The binder covered a helical surface of an Hpt domain-containing protein from Paracoccaceae, where exposed nonpolar side chains lay beside a run of glutamates. The starting design was an 85-residue minibinder that approached this surface mainly with its first two helices. Structures and outcomes were all computed rather than measured, with the effect of each sequence change inferred from a prediction of the complex.

Target sequence: MDWTRIEELRDEVGDEALEEILEVFISEIDDFIDTLNARDSVASLAGDLHFLRGAALNIGFQALAEACQSGESMAKAGQGADVDLTAIVARYGECRAELATRHAIH

Starting binder sequence: SEEEILEEVEEVMREILAIVREIFKIIREQEGPDEPRRRARKALFYALILYMDAKDGDEDPEEVLEALKEILDELEEILEELEEQ

In silico complex, binder last:
């Protein structure tokens, strides 16, 4: 976790909105990961991982963002079939669990 | 200048956050339908990603500013629809 980013987000949105915004990001990332896992093709994988990296960075999910960047680079190099989606999901799970130690998320 | 455009990006983002808070408040008080809440949540999600892309230098700030203004317009439309009910 990048907790400095969480504090920046708190300063930008206010204490009252922070928890709601974190829930928004978790809900959207959950949905996006489900779509990603259901794919039969790697054709859009680079763009998908770029998008997911942006979402991860917004809420300080540094480990997820790093995994997405690595996967994006592989997909751009024509190695999308070798991208380890299970590892990406695992990094998300770790970040999600760490966030839950300080914030209520579902 | 790029600095002035980034300042506008921050201002528009603050307006987006303010409108989203108001939309969520109205929906909560009226026990309203899920559809406007989902539209507002998705709009906010996309807006925050664009905002970070501009701050990180990953996207052209002028393009991000224009996209954020479109998101703000949609959110204002959602708010108007809710206030008419």
């Amino acid at each position: 976790m990048d907790w400095t980013r969480i504090e920046e987000l708190r300063d930008e949105v206010g204490d009252e909105a922070l928890e709601e915004i974190l829930e928004v990001f978790i809900s959207e990332i959950d949905d996006f990961i489900d779509t990603l896992n259901a794919r039969d093709s790697v054709a859009s994988l680079a763009g998908d991982l770029h998008f997911l990296r942006g979402a991860a960075l917004n809420i300080g999910f540094q480990a997820l963002a790093e995994a997405c960047q690595s996967g994006e680079s592989m997909a751009k190099a024509g190695q999308g079939a070798d991208v380890d989606l299970t590892a990406i999901v695992a990094r998300y799970g770790e970040c999600r669990a760490e966030l839950a130690t300080r914030h209520a998320i579902h | 200048s790029e600095e002035e455009i980034l300042e506008e990006v921050e201002e528009v983002m603050r307006e987006i956050l303010a409108i989203v808070r108001e939309i969520f408040k109205i929906i909560r008080e009226q026990e309203g339908p899920d559809e406007p809440r989902r539209r507002a949540r998705k709009a906010l999600f996309y807006a925050l990603i664009l905002y970070m892309d501009a701050k990180d230098g990953d996207e052209d700030p002028e393009e991000v500013l224009e996209a954020l203004k479109e998101i703000l317009d949609e959110l204002e439309e959602i708010l108007e629809e809710l206030e008419e009910q």

At the outset, the binder's first helix laid L17 and R21 against target V13, and F24 against target E20. From its second helix, L44, F45, L48 and I49 covered a patch formed by target I21, F25, F51 and A55. Each mutant was made from the current lead, initially this design, and compared with it.

With L48M, the complex was predicted to form more readily. The leucine, on the second helix, had touched target F25 and made a backbone hydrogen bond to target N58. Methionine kept both and also packed against target L9, I21 and N58, so its longer, flexible chain probably filled space that the branched leucine could not reach. This mutant became the current lead.

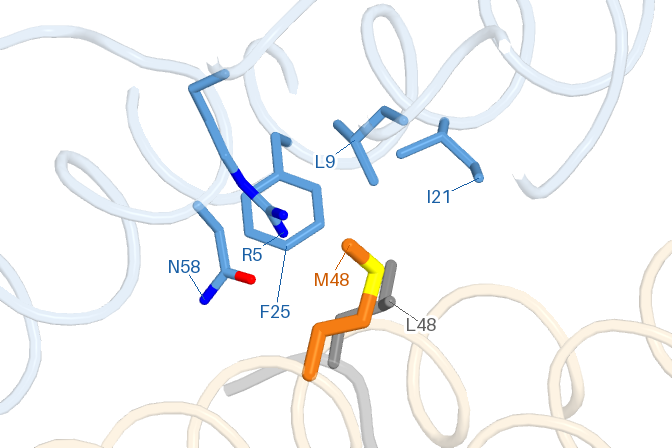
L48M among target R5, L9, I21, F25 and N58, with the old side chain gray, the new one orange and the target's residues blue. Here and below, any dashes link polar atoms that lie close in one sampled model; some don't hold up in repeat predictions, and the text doesn't count them.

Making K42N and F45Q together sent predicted binding sharply down, and the binder could not be placed with confidence. Binder K42 had formed a salt bridge with target E28, while F45 had rested on target F25, E28, F51 and A55. Putting a polar amide on that largely nonpolar patch was a plausible cause, though the replacements were not tested apart.

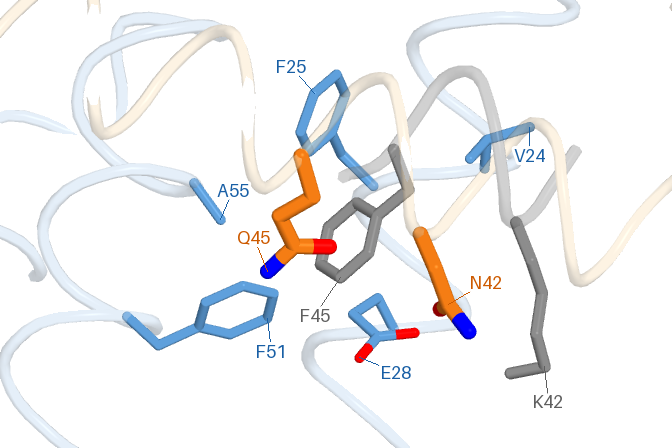
F45Q and K42N with target V24, F25, E28, F51 and A55.

All told, the L17Y and M48T mutant was expected to bind more weakly. Tyrosine added target L9 and E12 to the leucine's contact with V13, but threonine retained only target F25 and the backbone bond to N58. Shortening residue 48 may have cost more than the new ring, or a salt bridge that appeared between binder R28 and target E20, could repay.

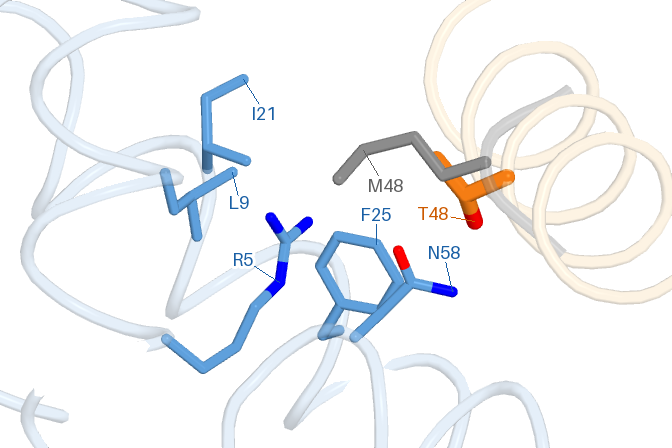
M48T with target R5, L9, I21, F25 and N58.

The mutant carrying K42R and M52G roughly kept its predicted affinity. Arginine preserved the salt bridge to target E28, as one cation might for another. Glycine gave up the methionine's packing on target L57 and N58, while binder R28 again paired with target E20. The packing at position 52 therefore seemed dispensable, unless it had been offset. Neither replacement was retained.

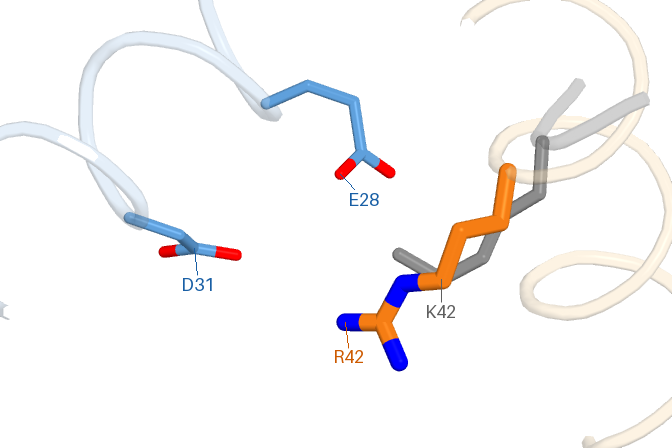
K42R with target E28 and D31.

After F24R and L44F, the complex was predicted to form less readily. On the first helix, arginine traded the phenylalanine's packing on target E20 for a salt bridge to target E23. On the second, the new ring touched target I21 just as leucine had. Lost packing or awkward bulk could each have been responsible, and the added charge pair did not rescue the mutant.

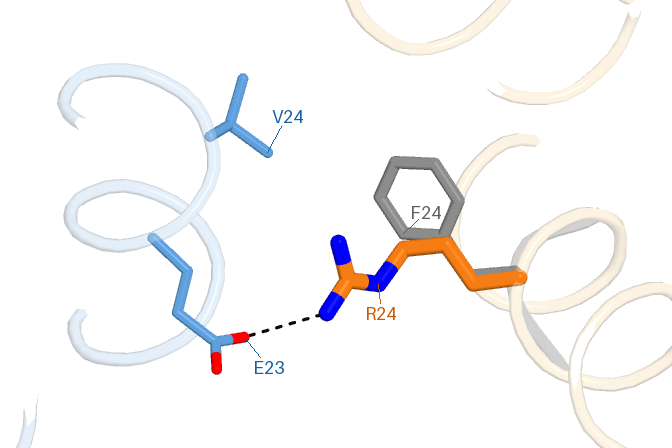
F24R with target E23 and V24, the old binder laid onto the new pose.

With L17E alone, modelled binding went down. The leucine had packed on target V13, whereas the glutamate left it and lay against target I21. A carboxylate was probably a poor match for these nonpolar side chains, particularly with the target's own E12 nearby.

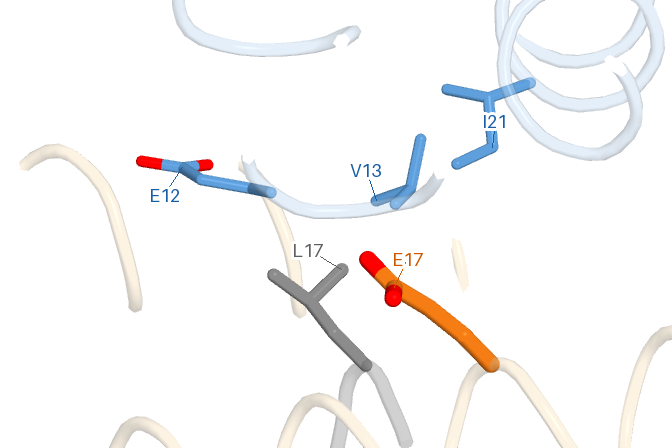
L17E with target E12, V13 and I21.

Taken together, L17T and F45M gave a weaker predicted binder. Threonine lost target V13 and found no stable partner. Methionine still reached target F25 and E28 but no longer F51 or A55, although binder I49 picked up target G54. Both replacements reduced nonpolar coverage, so either could have contributed.

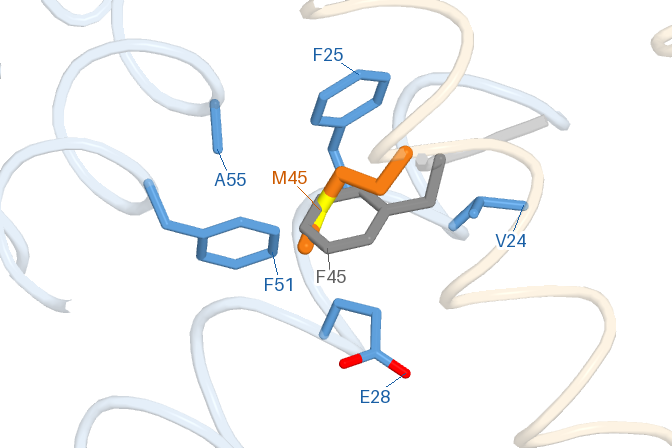
F45M with target V24, F25, E28, F51 and A55.

The R28K mutant held on to about the same computed affinity. The arginine, on the binder's first helix, had formed a salt bridge with target E16, and lysine made no lasting contact. That pairing apparently contributed little, as is common for salt bridges exposed to water. The current lead kept its arginine.

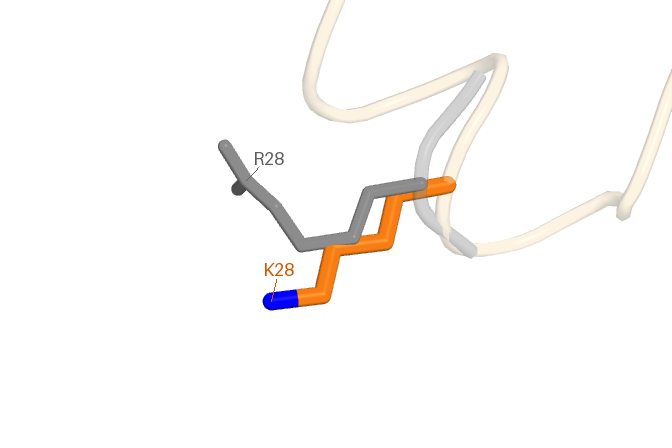
R28K, with the old binder laid onto the new pose and no target residue close enough to draw.

With K42L and I49F, the complex was expected to form about as readily as before. Leucine abandoned the salt bridge to target E28. Phenylalanine stayed on target F51 and exchanged A55 for G54, while binder Y46 came away from F51. This suggested that the charge at 42 was not essential and that position 49 could accommodate a larger nonpolar group. The current lead stood.

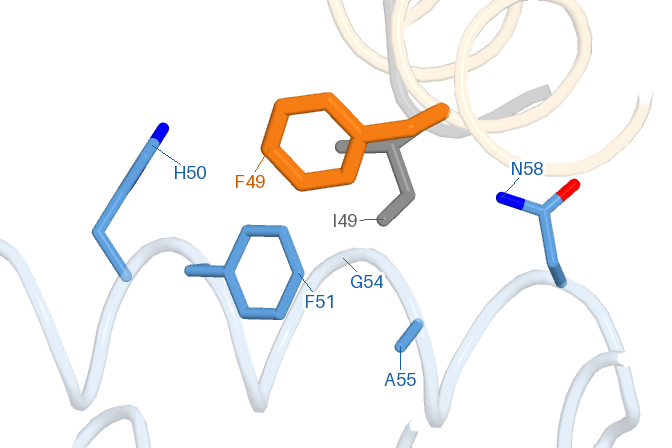
I49F with target H50, F51, G54, A55 and N58.

When R21A and L44R were combined, predicted binding fell steeply, leaving no reliable model of the complex. Binder R21 had leaned on target V13, and binder L44 on target I21. Forcing a charge against that isoleucine would probably have been costly, but the shortening of residue 21 could not be cleared of blame.

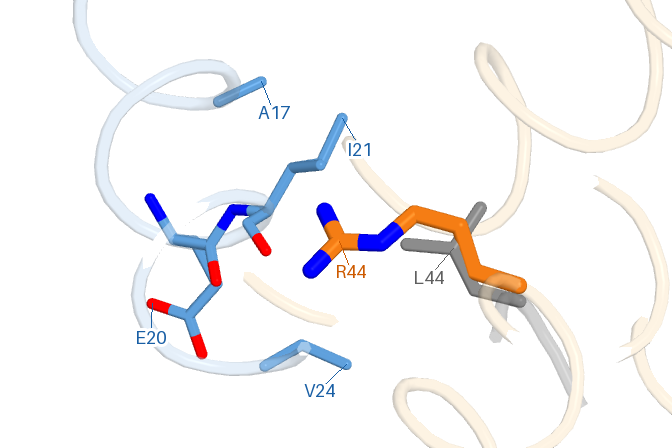
L44R with target A17, E20, I21 and V24, the mutant laid onto the earlier design's pose.

Overall, the L17A and F45L mutant bound more weakly in the prediction. Alanine lost target V13 and only grazed I21, while leucine kept target F25, E28 and F51 but missed A55. Binder M48 also slipped off target I21. A new hydrogen bond from binder Y51 to target E12 apparently could not make up for the thinner packing.

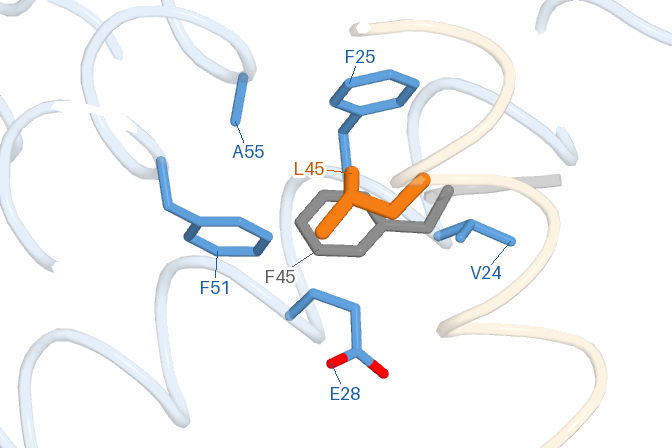
F45L with target V24, F25, E28, F51 and A55.

The R21K and M52Y mutant essentially maintained its modelled affinity. In place of the arginine's packing on target V13, lysine hydrogen-bonded to that residue's backbone and touched target A17. Tyrosine kept target L57 and N58 and extended to R5. Position 52 had now accepted both glycine and a large ring, suggesting a permissive edge of the site. This pair was not carried forward.

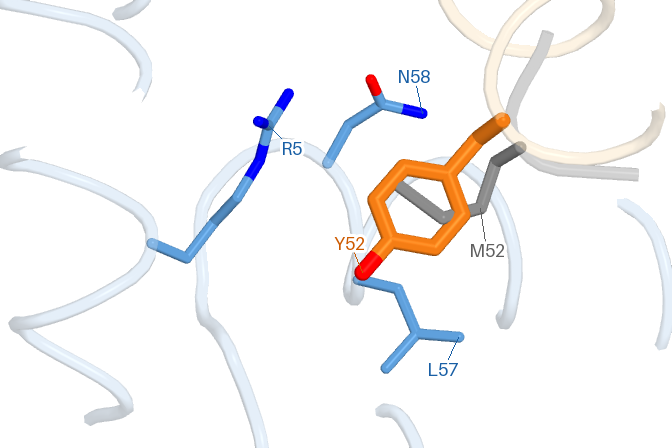
M52Y with target R5, L57 and N58.

With R41Y and F45R, the complex was predicted to form far less readily, and no trustworthy pose emerged. Binder R41 had paired with target E20 and packed on V24. The mutant removed that charge and put one where the F45 ring had met target F25 and F51, so both sites probably received unsuitable chemistry.

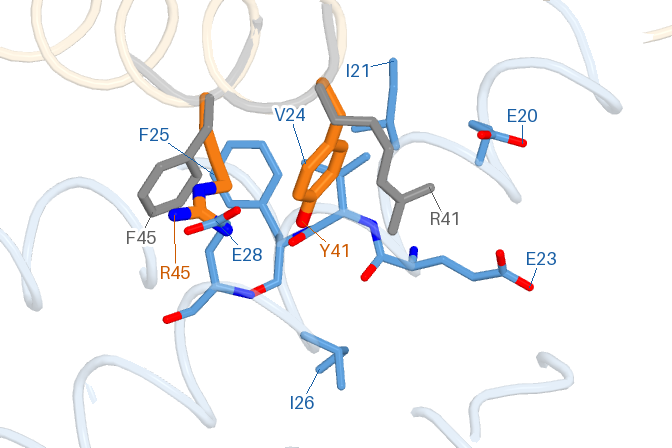
F45R and R41Y with target E20, I21, E23, V24, F25 and E28, the mutant laid onto the earlier design's pose.

On making L17F and R21K, predicted binding went up. Phenylalanine kept the leucine's contact with target V13 and added E12 and I21, while lysine packed on V13 as arginine had. Binder F45 also gained target V24. The broader nonpolar ring at 17 was the likelier contributor, although it was never tested alone, and tyrosine there had been judged only alongside M48T. Both replacements entered the current lead.

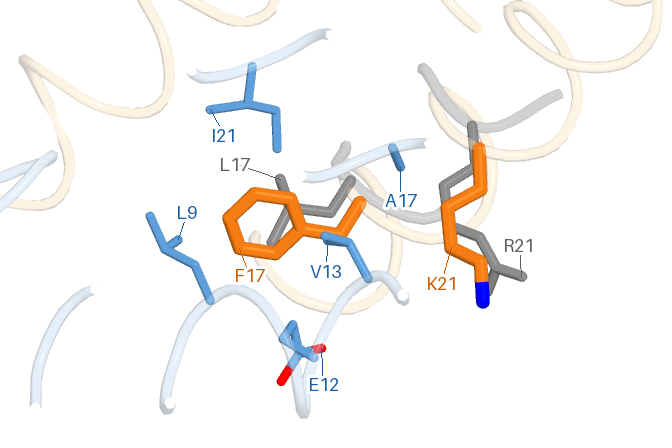
L17F and R21K with target L9, E12, V13, A17 and I21.

On balance, the R41K and M52H mutant was computed to bind more weakly. In the current lead, R41 bridged target E20 and E23, whereas lysine kept only the packing on V24. Histidine held target L57 but lost N58. Elsewhere, binder F17 left target I21 and binder R28 paired with target E20. Given the tolerance at 52, the loss of arginine's broad, forked charged group seemed the better explanation.

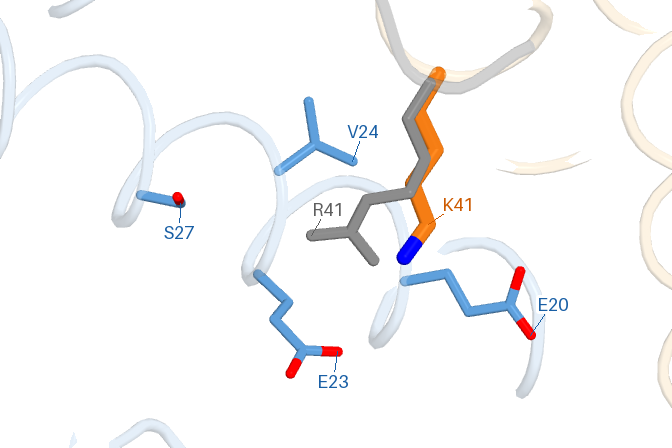
R41K with target E20, E23, V24 and S27.

The D53E mutant retained much the same predicted affinity. Aspartate and glutamate at this second-helix position both merely brushed target H50, so the extra length offered nothing evident. Binder F17 again lost target I21, apparently at little cost. The aspartate stayed.

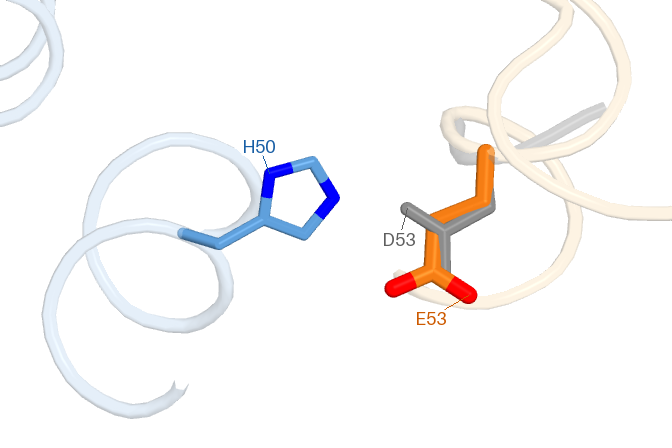
D53E with target H50.

Given R41V and I49E, the complex was expected to form less readily. Valine packed on target I21, V24 and F25 but forfeited the salt bridges to E20 and E23. Glutamate lost the isoleucine's hold on target F51, G54 and A55 and scarcely reached N58. The binder shifted, with F17 leaving target V13 and I21 for L9, and R37 parting from target E20. Either the missing cation or the acid facing a nonpolar patch could have displaced it.

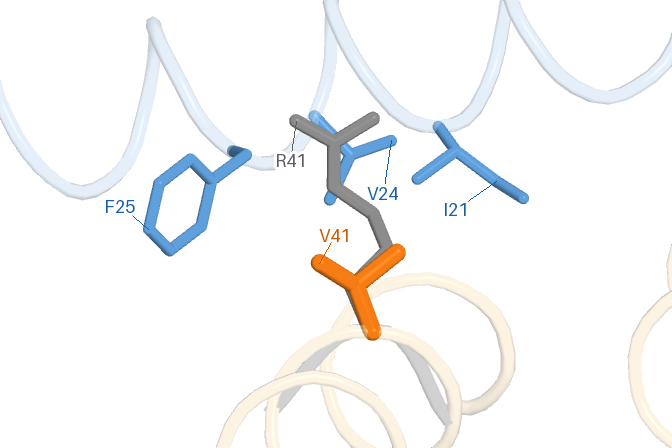
R41V with target I21, V24 and F25, the old binder laid onto the new pose.

With P36L and M52H, modelled binding stayed about level, and the current lead was unchanged. Neither proline nor leucine at binder position 36 engaged the target consistently. Histidine again kept only target L57, and binder F17 again lost target I21. Since these same losses were tolerated here, R41K became the stronger suspect for the earlier decline.

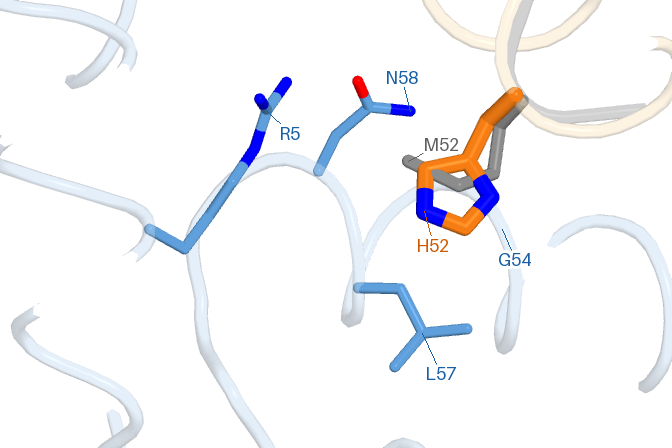
M52H with target R5, G54, L57 and N58.

All told, the E2D and Y46K mutant was predicted to bind more strongly. Neither binder position had a persistent target contact before or after, Y46 having already drifted from target F51, so the contacts did not explain the gain. Both replacements were kept.

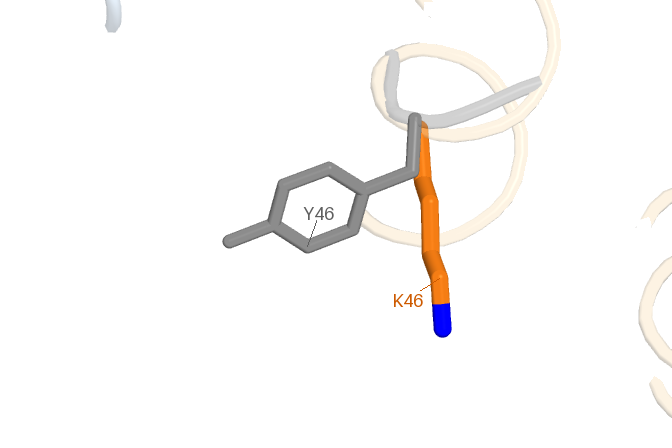
Y46K, with no target residue close enough to draw.

That mutant was the best design of the run, carrying E2D, L17F, R21K, Y46K and L48M. It had a confidently modelled interface and was predicted to bind far better than the starting design.

Final binder sequence: SDEEILEEVEEVMREIFAIVKEIFKIIREQEGPDEPRRRARKALFKAMILYMDAKDGDEDPEEVLEALKEILDELEEILEELEEQ

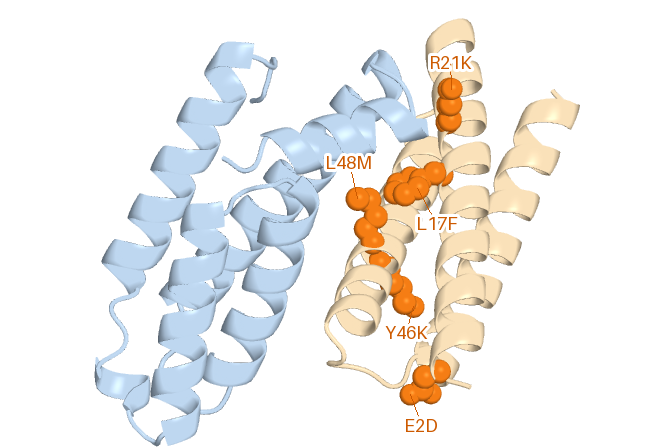
The final complex, with the target pale blue, the binder pale orange and the side chains that differ from the start as orange spheres.

The predictions favored, above all, close nonpolar coverage of target L9, V13, I21, F25 and F51. On the binder, that meant a long, flexible methionine at 48, phenylalanine at 45 and probably at 17, leucine at 44, and a nonpolar residue at 49. Beside this core, they favored arginine at 41, which joined binder R37 in pairing with target E20 and E23. Binder positions 28, 42, 52 and 53 appeared more forgiving.

The things to avoid were small or acidic residues at 17, a short polar one at 48, charges at 44, 45 or 49, and giving up the ring at 45 or the arginine at 41, although most of these warnings came from paired replacements. In these predictions, the target preferred a well-filled nonpolar center with positive charge placed along its acidic rim.